Designing a minibinder against D,D-heptose 1,7-bisphosphate phosphatase

The target is D,D-heptose 1,7-bisphosphate phosphatase from the Bacteroidota/Chlorobiota group, possibly just one domain of the protein.

Target sequence: MPDNKAIFFDRDGIINYRIVGGYVESKHQFKFIPDFFDLFYLIKKIGYLAIIISNQQGVGKGILSLEDLEQIHSYMQKRLIDIFGFGFDDIYYCTDLTGSGSFRRKPNHGMLLEAIEKWNIDPKSSYMIGDSLTDVIAGKKAGTKTILINHYLTEKPVEADYLFKNLYQVADFLI

The site is a mostly helical surface where hydrophobic and charged side chains lie close together. A 69-residue minibinder faces it with its second and third helices.

Starting binder: MKPYEVLEAVLEEGKRKLGKDSFVIFRAYILDQVLEHDVENLSDEEFDKIVKNIYEFMDRLLARDKRLQ

This is the structural model for those sequences.
């Protein structure tokens, strides 16, 4: 039987601020969302694996290189390790373009299935957190519970199990 | 008071008021703000906004600490 539980995180808009009309192309553009620190510390303390599931088509479009993306993730991990003594347990990304038919690219669930298999994760004890329906659809297909973050919506979409305004509310809900 | 001295005082206030876990999170937020901004070269208005945001974050952590007691 699977014996691990995970929080699966979208990156842009959940961990770091989105770039309006663009992509995070370097570590200098990567800015943590403060509420992420609260959630990240608490979920690790209560026994969740923390895993990133991210669409990164900016690489596929040639806007940034794969090496640029890996440097952004190394920077992120170094900051988290310096602050907390630990980082994400794993990072999955897909560089395929929108409309490519990719099984790995959200709203498909290939990256989630890779992580579930690798880490022996029980999807029913796990959550996918994102700021778009793309994320919640991917989580639902993989069998996870789903959390949509949206500051403005007042009604939960049918695709999501939970709707919160921010990650502080998610942390409060899980503890 | 210099910006670093203000931030140190705010951090010490958090240490006194917050539970252990909340203080770790609070310190992480302050460290991130220092790394993101050149706090010594901000205008007074820009720095005051940062301090206000830090206190709002502390207040949320304090409220949760009290609910969990």
């Amino acid at each position: 039987m699977p014996d691990n539980k995970a929080i699966f995180f979208d990156r842009d808009g959940i961990i770091n601020y989105r770039i309006v009309g663009g992509y995070v192309e370097s570590k200098h553009q990567f800015k943590f969302i403060p509420d992420f620190f609260d959630l990240f510390y608490l979920i690790k303390k209560i026994g969740y694996l923390a895993i990133i599931i991210s669409n990164q088509q900016g690489v596929g479009k040639g806007i940034l290189s794969l090496e640029d993306l890996e440097q952004i993730h190394s920077y992120m991990q170094k900051r988290l390790i310096d602050i907390f003594g630990f980082g994400f347990d794993d990072i999955y990304y897909c560089t395929d373009l929108t409309g490519s038919g990719s099984f790995r690219r959200k709203p498909n669930h290939g990256m989630l299935l890779e992580a579930i298999e690798k880490w022996n994760i029980d999807p029913k004890s796990s959550y996918m957190i994102g700021d778009s329906l793309t994320d919640v659809i991917a989580g639902k297909k993989a069998g996870t519970k789903t959390i949509l973050i949206n500051h403005y919506l007042t009604e939960k979409p049918v695709e999501a199990d939970y709707l919160f305004k921010n990650l502080y509310q998610v942390a409060d809900f899980l503890i | 008071m210099k910006p670093y001295e203000v931030l140190e005082a705010v951090l010490e206030e958090g240490k006194r008021k917050l539970g252990k876990d909340s203080f770790v999170i609070f310190r992480a937020y302050i460290l991130d703000q220092v790394l993101e901004h050149d706090v010594e070269n901000l205008s007074d208005e820009e720095f005051d906004k940062i301090v206000k945001n830090i206190y709002e974050f502390m207040d949320r952590l304090l409220a949760r600490d009290k609910r969990l007691q």

All structures here are computed, and every verdict on binding comes from a prediction rather than a measurement. Mutations are always in the binder. Each variant is made from, and compared with, the working design, meaning the best so far.

1. Does the D21L/R64F variant hold on to the target more tightly? Result: Seemingly not; its predicted grip loosens greatly. In the starting binder, Asp21 on helix 2 hydrogen-bonds to target Tyr41 and forms a salt bridge with target Lys45, while Arg64 on helix 3 pairs with target Asp38. The uncharged replacements can make none of these bonds, which may explain why the variant has no reliable pose. The starting design stays.

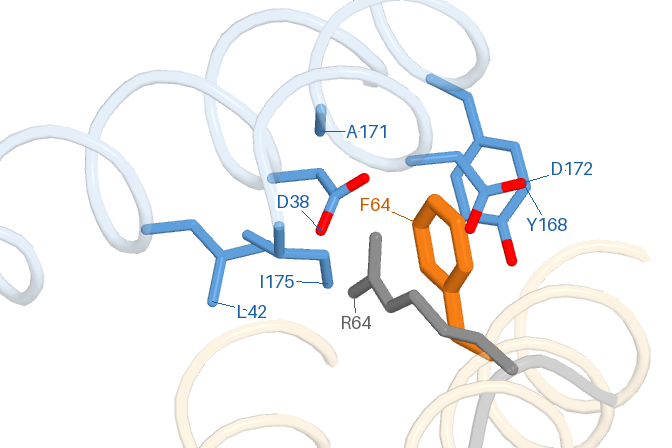
R64F, with the variant laid onto the earlier design's pose, near target Asp38, Tyr168 and Asp172 (old side chain gray, new orange, target residues blue). Throughout, dashed lines are the polar contacts of just the one model drawn; the text counts only contacts that most of the models share.

2. Does D32Y/F57V leave the target bound more firmly than the working design does? Result: Yes, more firmly, in the prediction. Binder Asp32, on helix 2, pairs with target Arg79. Tyr32 instead packs against target Phe32, Phe37 and Ile83 and hydrogen-bonds to the Phe32 backbone, while binder Glu36 takes over the Arg79 bridge and bonds to target Tyr75. A ring with a polar tip plausibly suits this hydrophobic patch, although F57V, which removes a marginal helix 3 contact, may also contribute. Both mutations are carried forward.

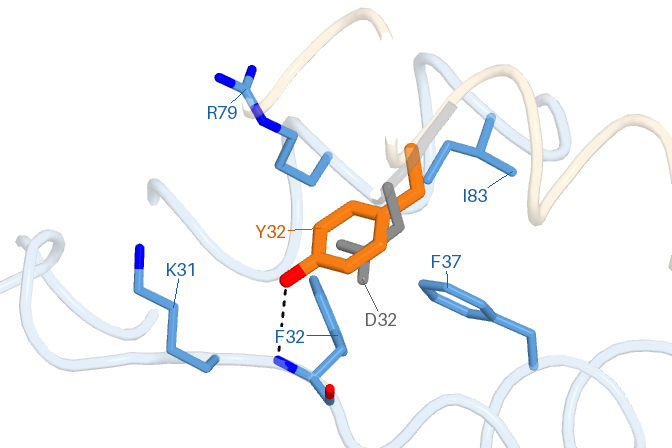
D32Y beside target Phe32, Phe37, Arg79 and Ile83.

3. Is binding better after I25Q/R60I/R64K, or not? Result: It is predicted to be far worse. Binder Ile25 lies against target Asp38, Tyr41 and Leu42, binder Arg60 bridges to target Asp35, and binder Arg64 to target Asp38 and Asp172. The variant makes a hydrophobic contact polar, removes one charge and shortens the reach of another. It finds no dependable placement, so the causes cannot be separated, and it is dropped.

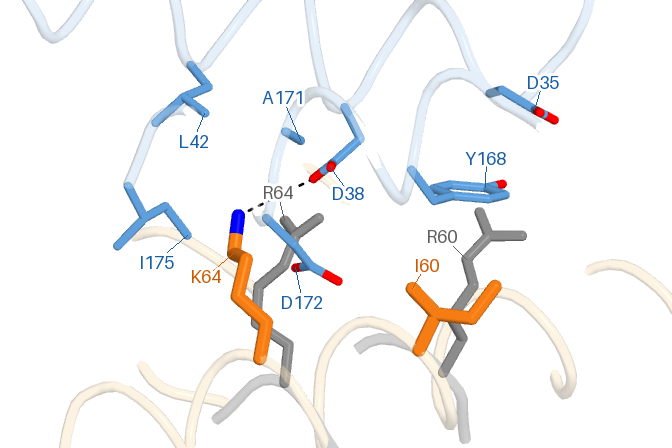
R64K and R60I near target Asp35, Asp38, Tyr168 and Asp172.

4. Would L31F/R64H tighten or loosen the grip on the target? Result: Loosen it greatly, according to the model. On helix 2, Phe31 keeps the leucine's contact with target Ile83 and adds target Asp82. His64, shorter than arginine and mostly neutral, rests on target Ile175 without bridging to Asp38 or Asp172. Binder Arg60 picks up Asp38, but that apparently does not compensate. The working design stands.

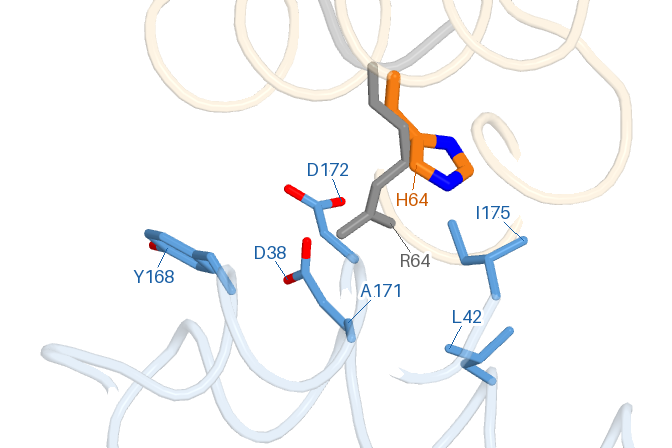
R64H near target Asp38, Asp172 and Ile175.

5. Does N41G/R60N/L61V help or hurt? Result: It helps predicted binding. On helix 3, Asn60 still lies against target Tyr168 but gives up the arginine's hydrogen bond to that backbone and its bridge to target Asp35. Binder position 41, in a loop, stays clear of the target, and position 61 only grazes it. Binder Ile25 gains target Phe37, while binder Arg64 loses target Asp172. These contacts do not explain the gain, but they suggest the Asp35 bridge is dispensable. All three mutations are kept.

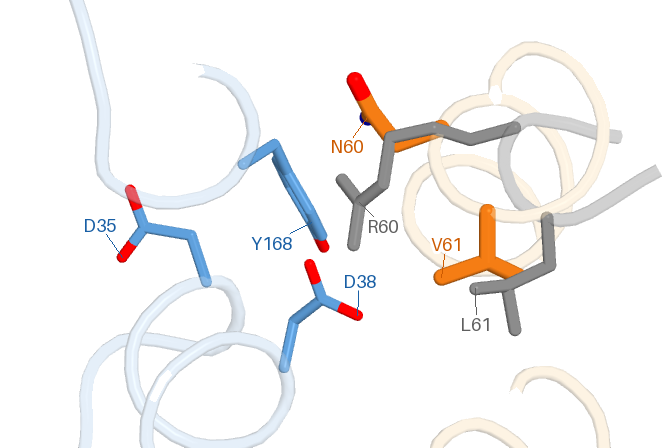
R60N and L61V near target Asp35, Asp38 and Tyr168.

6. Which binds more tightly, the V61L/K66R/Q69A variant or the working design? Result: Neither; their predictions look equivalent. Leucine at binder position 61, like valine, only brushes target Asp38 and Tyr168, and positions 66 and 69 near the binder's end make no lasting contact. Binder Leu31 slips off target Ile83 at no evident cost. Nothing is carried forward.

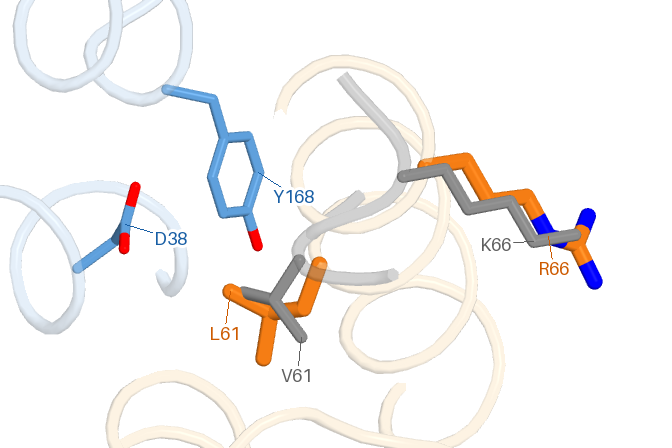
V61L and K66R, with target Asp38 and Tyr168.

7. Does the A28V/E36V/R64K variant hold on to the target more tightly? Result: Seemingly not; its computed grip is far looser, and its pose is uncertain. Binder Ala28 sits against target Phe84, where a branched side chain might crowd the fit. Valine cannot reproduce binder Glu36's bonds to target Lys31, Tyr75 and Arg79. Lys64 keeps a positive charge but lacks arginine's broad hydrogen-bonding group for target Asp38. Any of these could matter, and the variant is set aside.

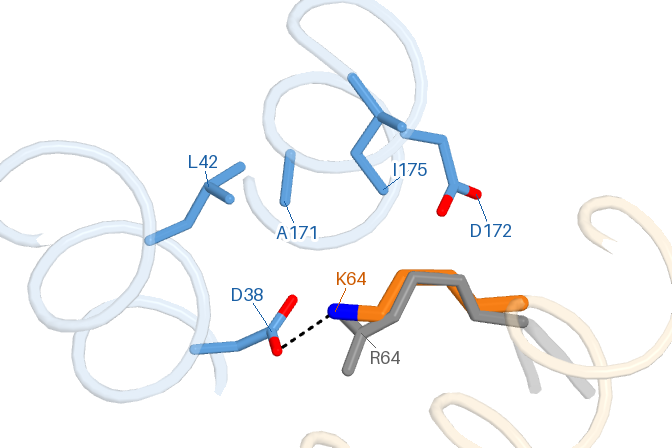
R64K near target Asp38, Leu42 and Asp172.

8. Does L35I/R64A/L68V leave the target bound more firmly? Result: No, much less firmly, as modelled. On helix 2, Ile35 still touches target Arg79, but the backbone hydrogen bond seen with leucine disappears. Ala64 cannot bridge to target Asp38, and Val68 loses a faint contact with target Ile175. Binder Arg67 steps in to pair with Asp38, yet a neighbouring arginine again seems a poor substitute for Arg64. The working design stays.

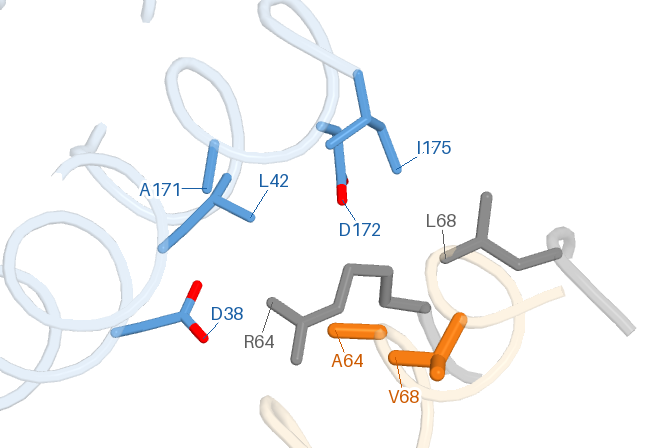
R64A and L68V near target Asp38, Asp172 and Ile175.

9. Is binding better after Y29D/L35M/E36D, or not? Result: No, it is expected to be worse. All three positions are on helix 2. Asp29 hardly reaches target Pro34 and Phe37, which the tyrosine covers. Met35 adds target Ile83 but loses the backbone hydrogen bond with target Arg79. Asp36 keeps the bridge to target Lys31 while losing Tyr75 and Arg79, so length as well as charge probably matters there. None is kept.

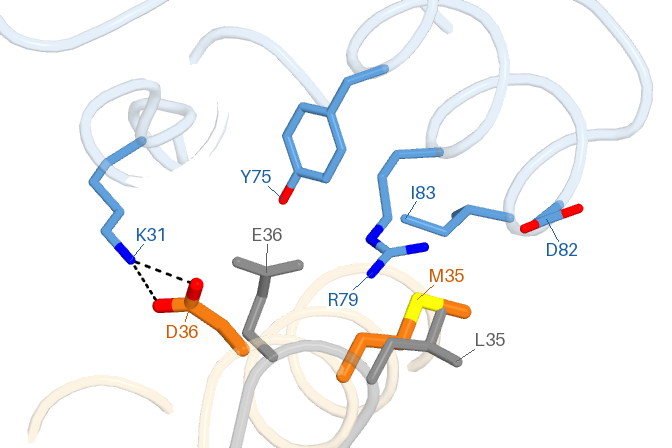
L35M and E36D near target Lys31, Tyr75, Arg79 and Ile83.

10. Would Y32D/N60R/V61L tighten or loosen the grip? Result: Loosen it, the prediction says. All three restore starting residues. Binder Asp32 regains the bridge to target Arg79 but leaves target Phe32 and Ile83, and binder Arg60 regains target Asp35. Since V61L was part of a neutral change in variant 6, positions 32 and 60 are the likelier causes. The restored salt bridges seem to be worth less than the lost packing, and the variant is dropped.

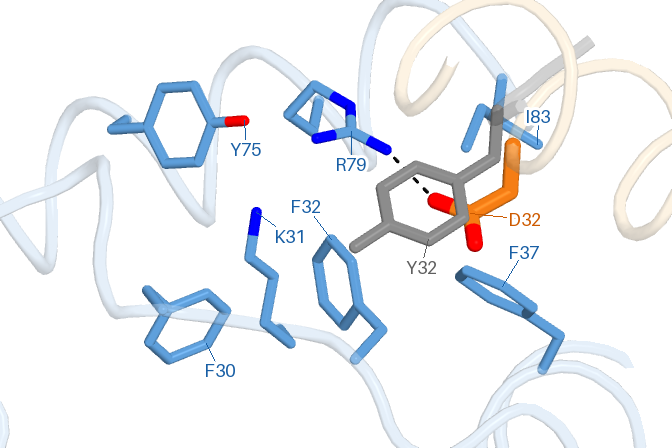
Y32D beside target Phe32, Phe37, Arg79 and Ile83.

11. Does Y4M/G19S/F26L help or hurt? Result: It helps, by the computed comparison. These positions, in helix 1, the following loop and helix 2, make no sustained target contact before or after. Elsewhere, binder Arg64 recovers its bridge to target Asp172, and binder Ile25 leaves target Phe37. A small adjustment of the binder's fold could be responsible, though the contacts do not establish this. The variant becomes the working design.

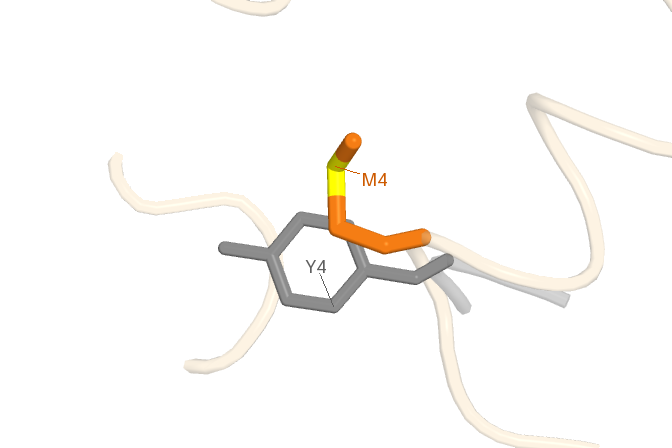
Y4M, with no target residue close enough to be drawn.

12. Which binds more tightly, the L31M/D44E/Q69A variant or the working design? Result: Neither; they are predicted to be about equal. Binder Met31 lies on target Ile83 just as leucine does, consistent with a position that accepts either flexible hydrophobic side chain. Binder positions 44 and 69 stay off the target. Binder Leu35 also reaches Ile83, without evident benefit. The working design is unchanged.

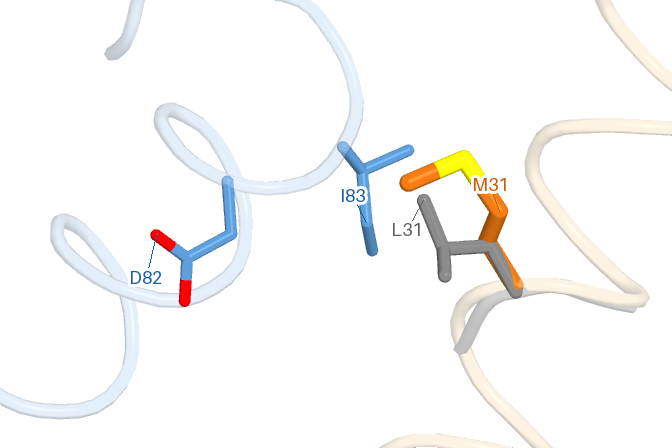
L31M beside target Asp82 and Ile83.

13. Does the H37N/E40D/M58F variant hold on to the target more tightly? Result: Seemingly yes, in the model. Binder positions 37 and 40 lie in the loop after helix 2, and 58 in helix 3; none has a steady target contact. Even so, binder Ile25 now meets target Leu42, binder Leu35 meets target Ile83, and binder Asn53 meets target Pro34. The helices may be seating themselves better, though no single mutation can be credited. All three are carried forward.

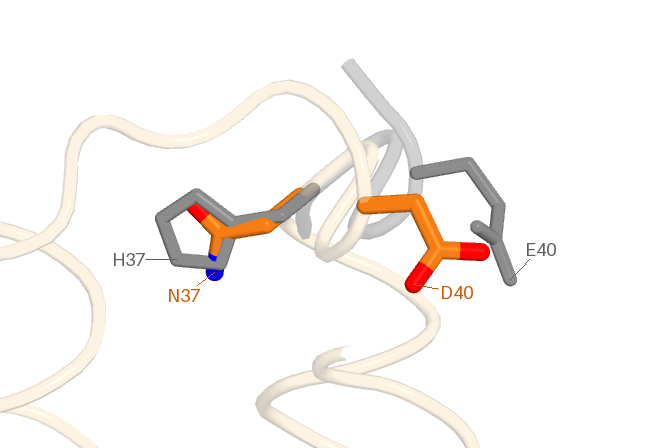
H37N and E40D, with no target residue near enough to be drawn.

14. Does I25L/R64M leave the target bound more firmly? Result: No, predicted binding is far weaker. Binder Leu25 keeps target Asp38 and Tyr41 but misses Leu42. Binder Met64 merely rests against Asp38, losing the arginine's bridges to target Asp38 and Asp172 and its hydrogen bond to the target Tyr168 backbone. A long but uncharged side chain appears ill suited to this acidic spot, though I25L may share the blame. Neither mutation is kept.

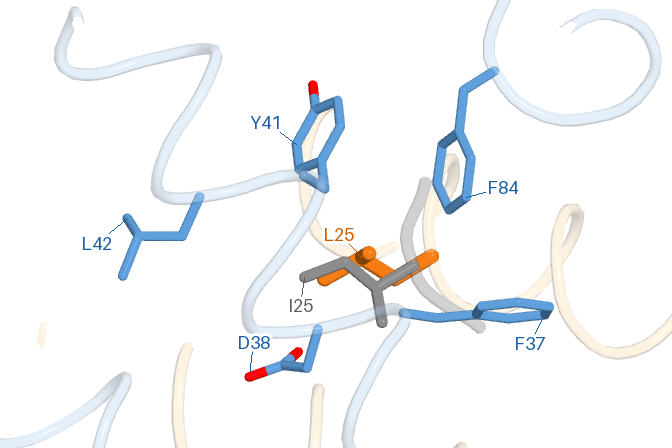
I25L among target Asp38, Tyr41 and Leu42.

15. Is binding better after I25L/Y29A/E36A, or not? Result: It is computed to be far worse. Binder Leu25 again misses target Leu42. Ala29 gives up the tyrosine's packing on target Pro34 and Phe37, and Ala36 gives up the glutamate's bonds to target Tyr75 and Arg79. Arg64 is retained here, so it evidently cannot make up for a stripped helix 2. The working design stands.

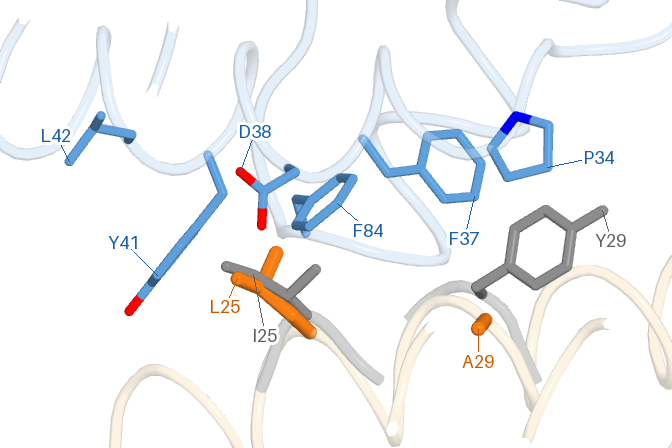
I25L and Y29A near target Pro34, Phe37, Tyr41 and Leu42.

16. Would Y29R/V57P/L68I tighten or loosen the grip? Result: Loosen it sharply, by prediction. Binder Arg29 reaches target Pro34 but not Phe37. Binder Pro57 loses the valine's contact with Pro34, and proline, lacking a backbone hydrogen-bond donor, may distort helix 3. Binder Ile68 settles against target Ile175, but this apparently cannot offset the losses. The variant is discarded.

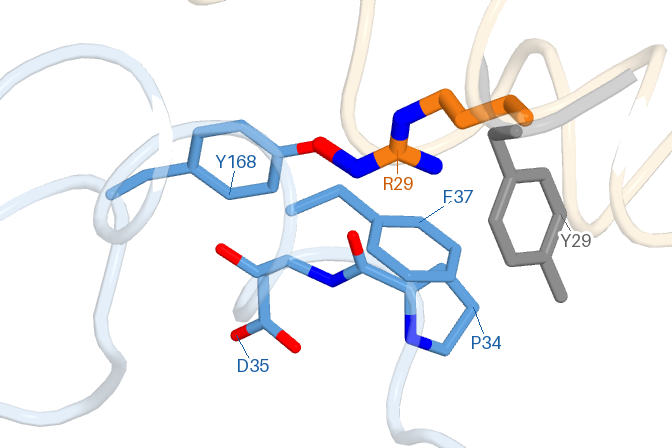
Y29R near target Pro34, Asp35 and Phe37.

17. Does A28I/Y32F/L35V help or hurt? Result: It hurts predicted binding badly. Binder Ile28 keeps target Phe84 but trades Phe37 for Ile83. Binder Phe32 retains the tyrosine's packing yet has no hydroxyl to bond to the target's Phe32 backbone. Binder Val35 only skims target Arg79 and Ile83. Helix 3 also loses contacts with target Pro34 and Tyr168, suggesting that the whole binder shifts. These mutations are not kept.

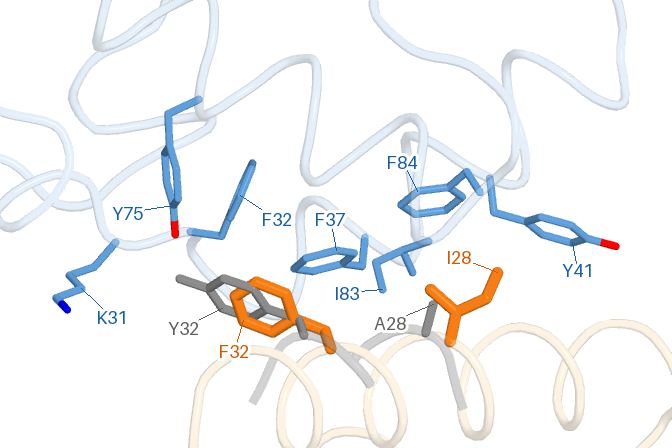
Y32F and A28I near target Phe32, Phe37, Ile83 and Phe84.

The best design overall is variant 13, which combines Y4M/G19S/F26L/D32Y/H37N/E40D/N41G/F57V/M58F/R60N/L61V. It is predicted to bind far better than the starting design, and its interface is modelled with confidence.

Final binder: MKPMEVLEAVLEEGKRKLSKDSFVILRAYILYQVLENDVDGLSDEEFDKIVKNIYEVFDNVLARDKRLQ

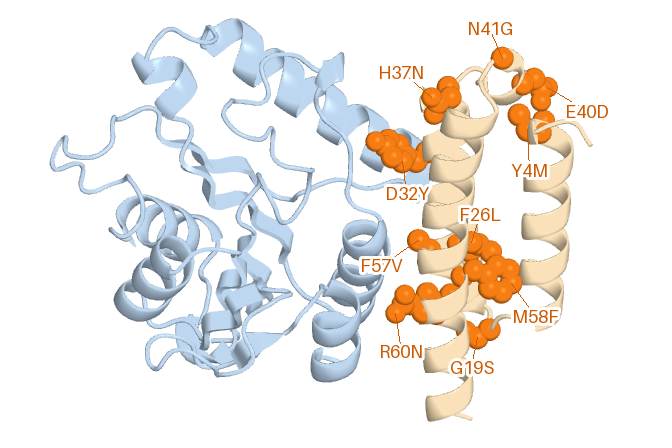
The final complex, with the target pale blue, the binder pale orange and side chains that differ from the start as orange spheres.

What does this target want from a binder? Every variant changes several residues, so preferences at single positions are inferences. Along helix 2, the predictions favor close hydrophobic packing: Ile25 against target Tyr41 and Leu42, a small Ala28 against target Phe37 and Phe84, an aromatic Tyr29 over target Pro34 and Phe37, and Leu35 against target Arg79 and Ile83. Position 31 accepts leucine or methionine. At position 32 they favor tyrosine, whose ring covers the hydrophobic patch while its hydroxyl reaches the target backbone.

Around that core, the predictions favor well-placed charges: Asp21 for target Tyr41 and Lys45, the full length of Glu36 for target Tyr75 and Arg79, and Arg64 for target Asp38 and Asp172. Every variant that replaces Arg64, even with lysine, is predicted to bind far worse. Extra salt bridges are no guarantee, however, since the favored design has neither Asp32 nor Arg60.

The predictions argue against replacing Arg64 or Tyr29, shortening Glu36, enlarging Ala28, putting isoleucine or valine at position 35, and placing proline within helix 3. They also favor exploring positions away from the interface, where two of the predicted gains arise.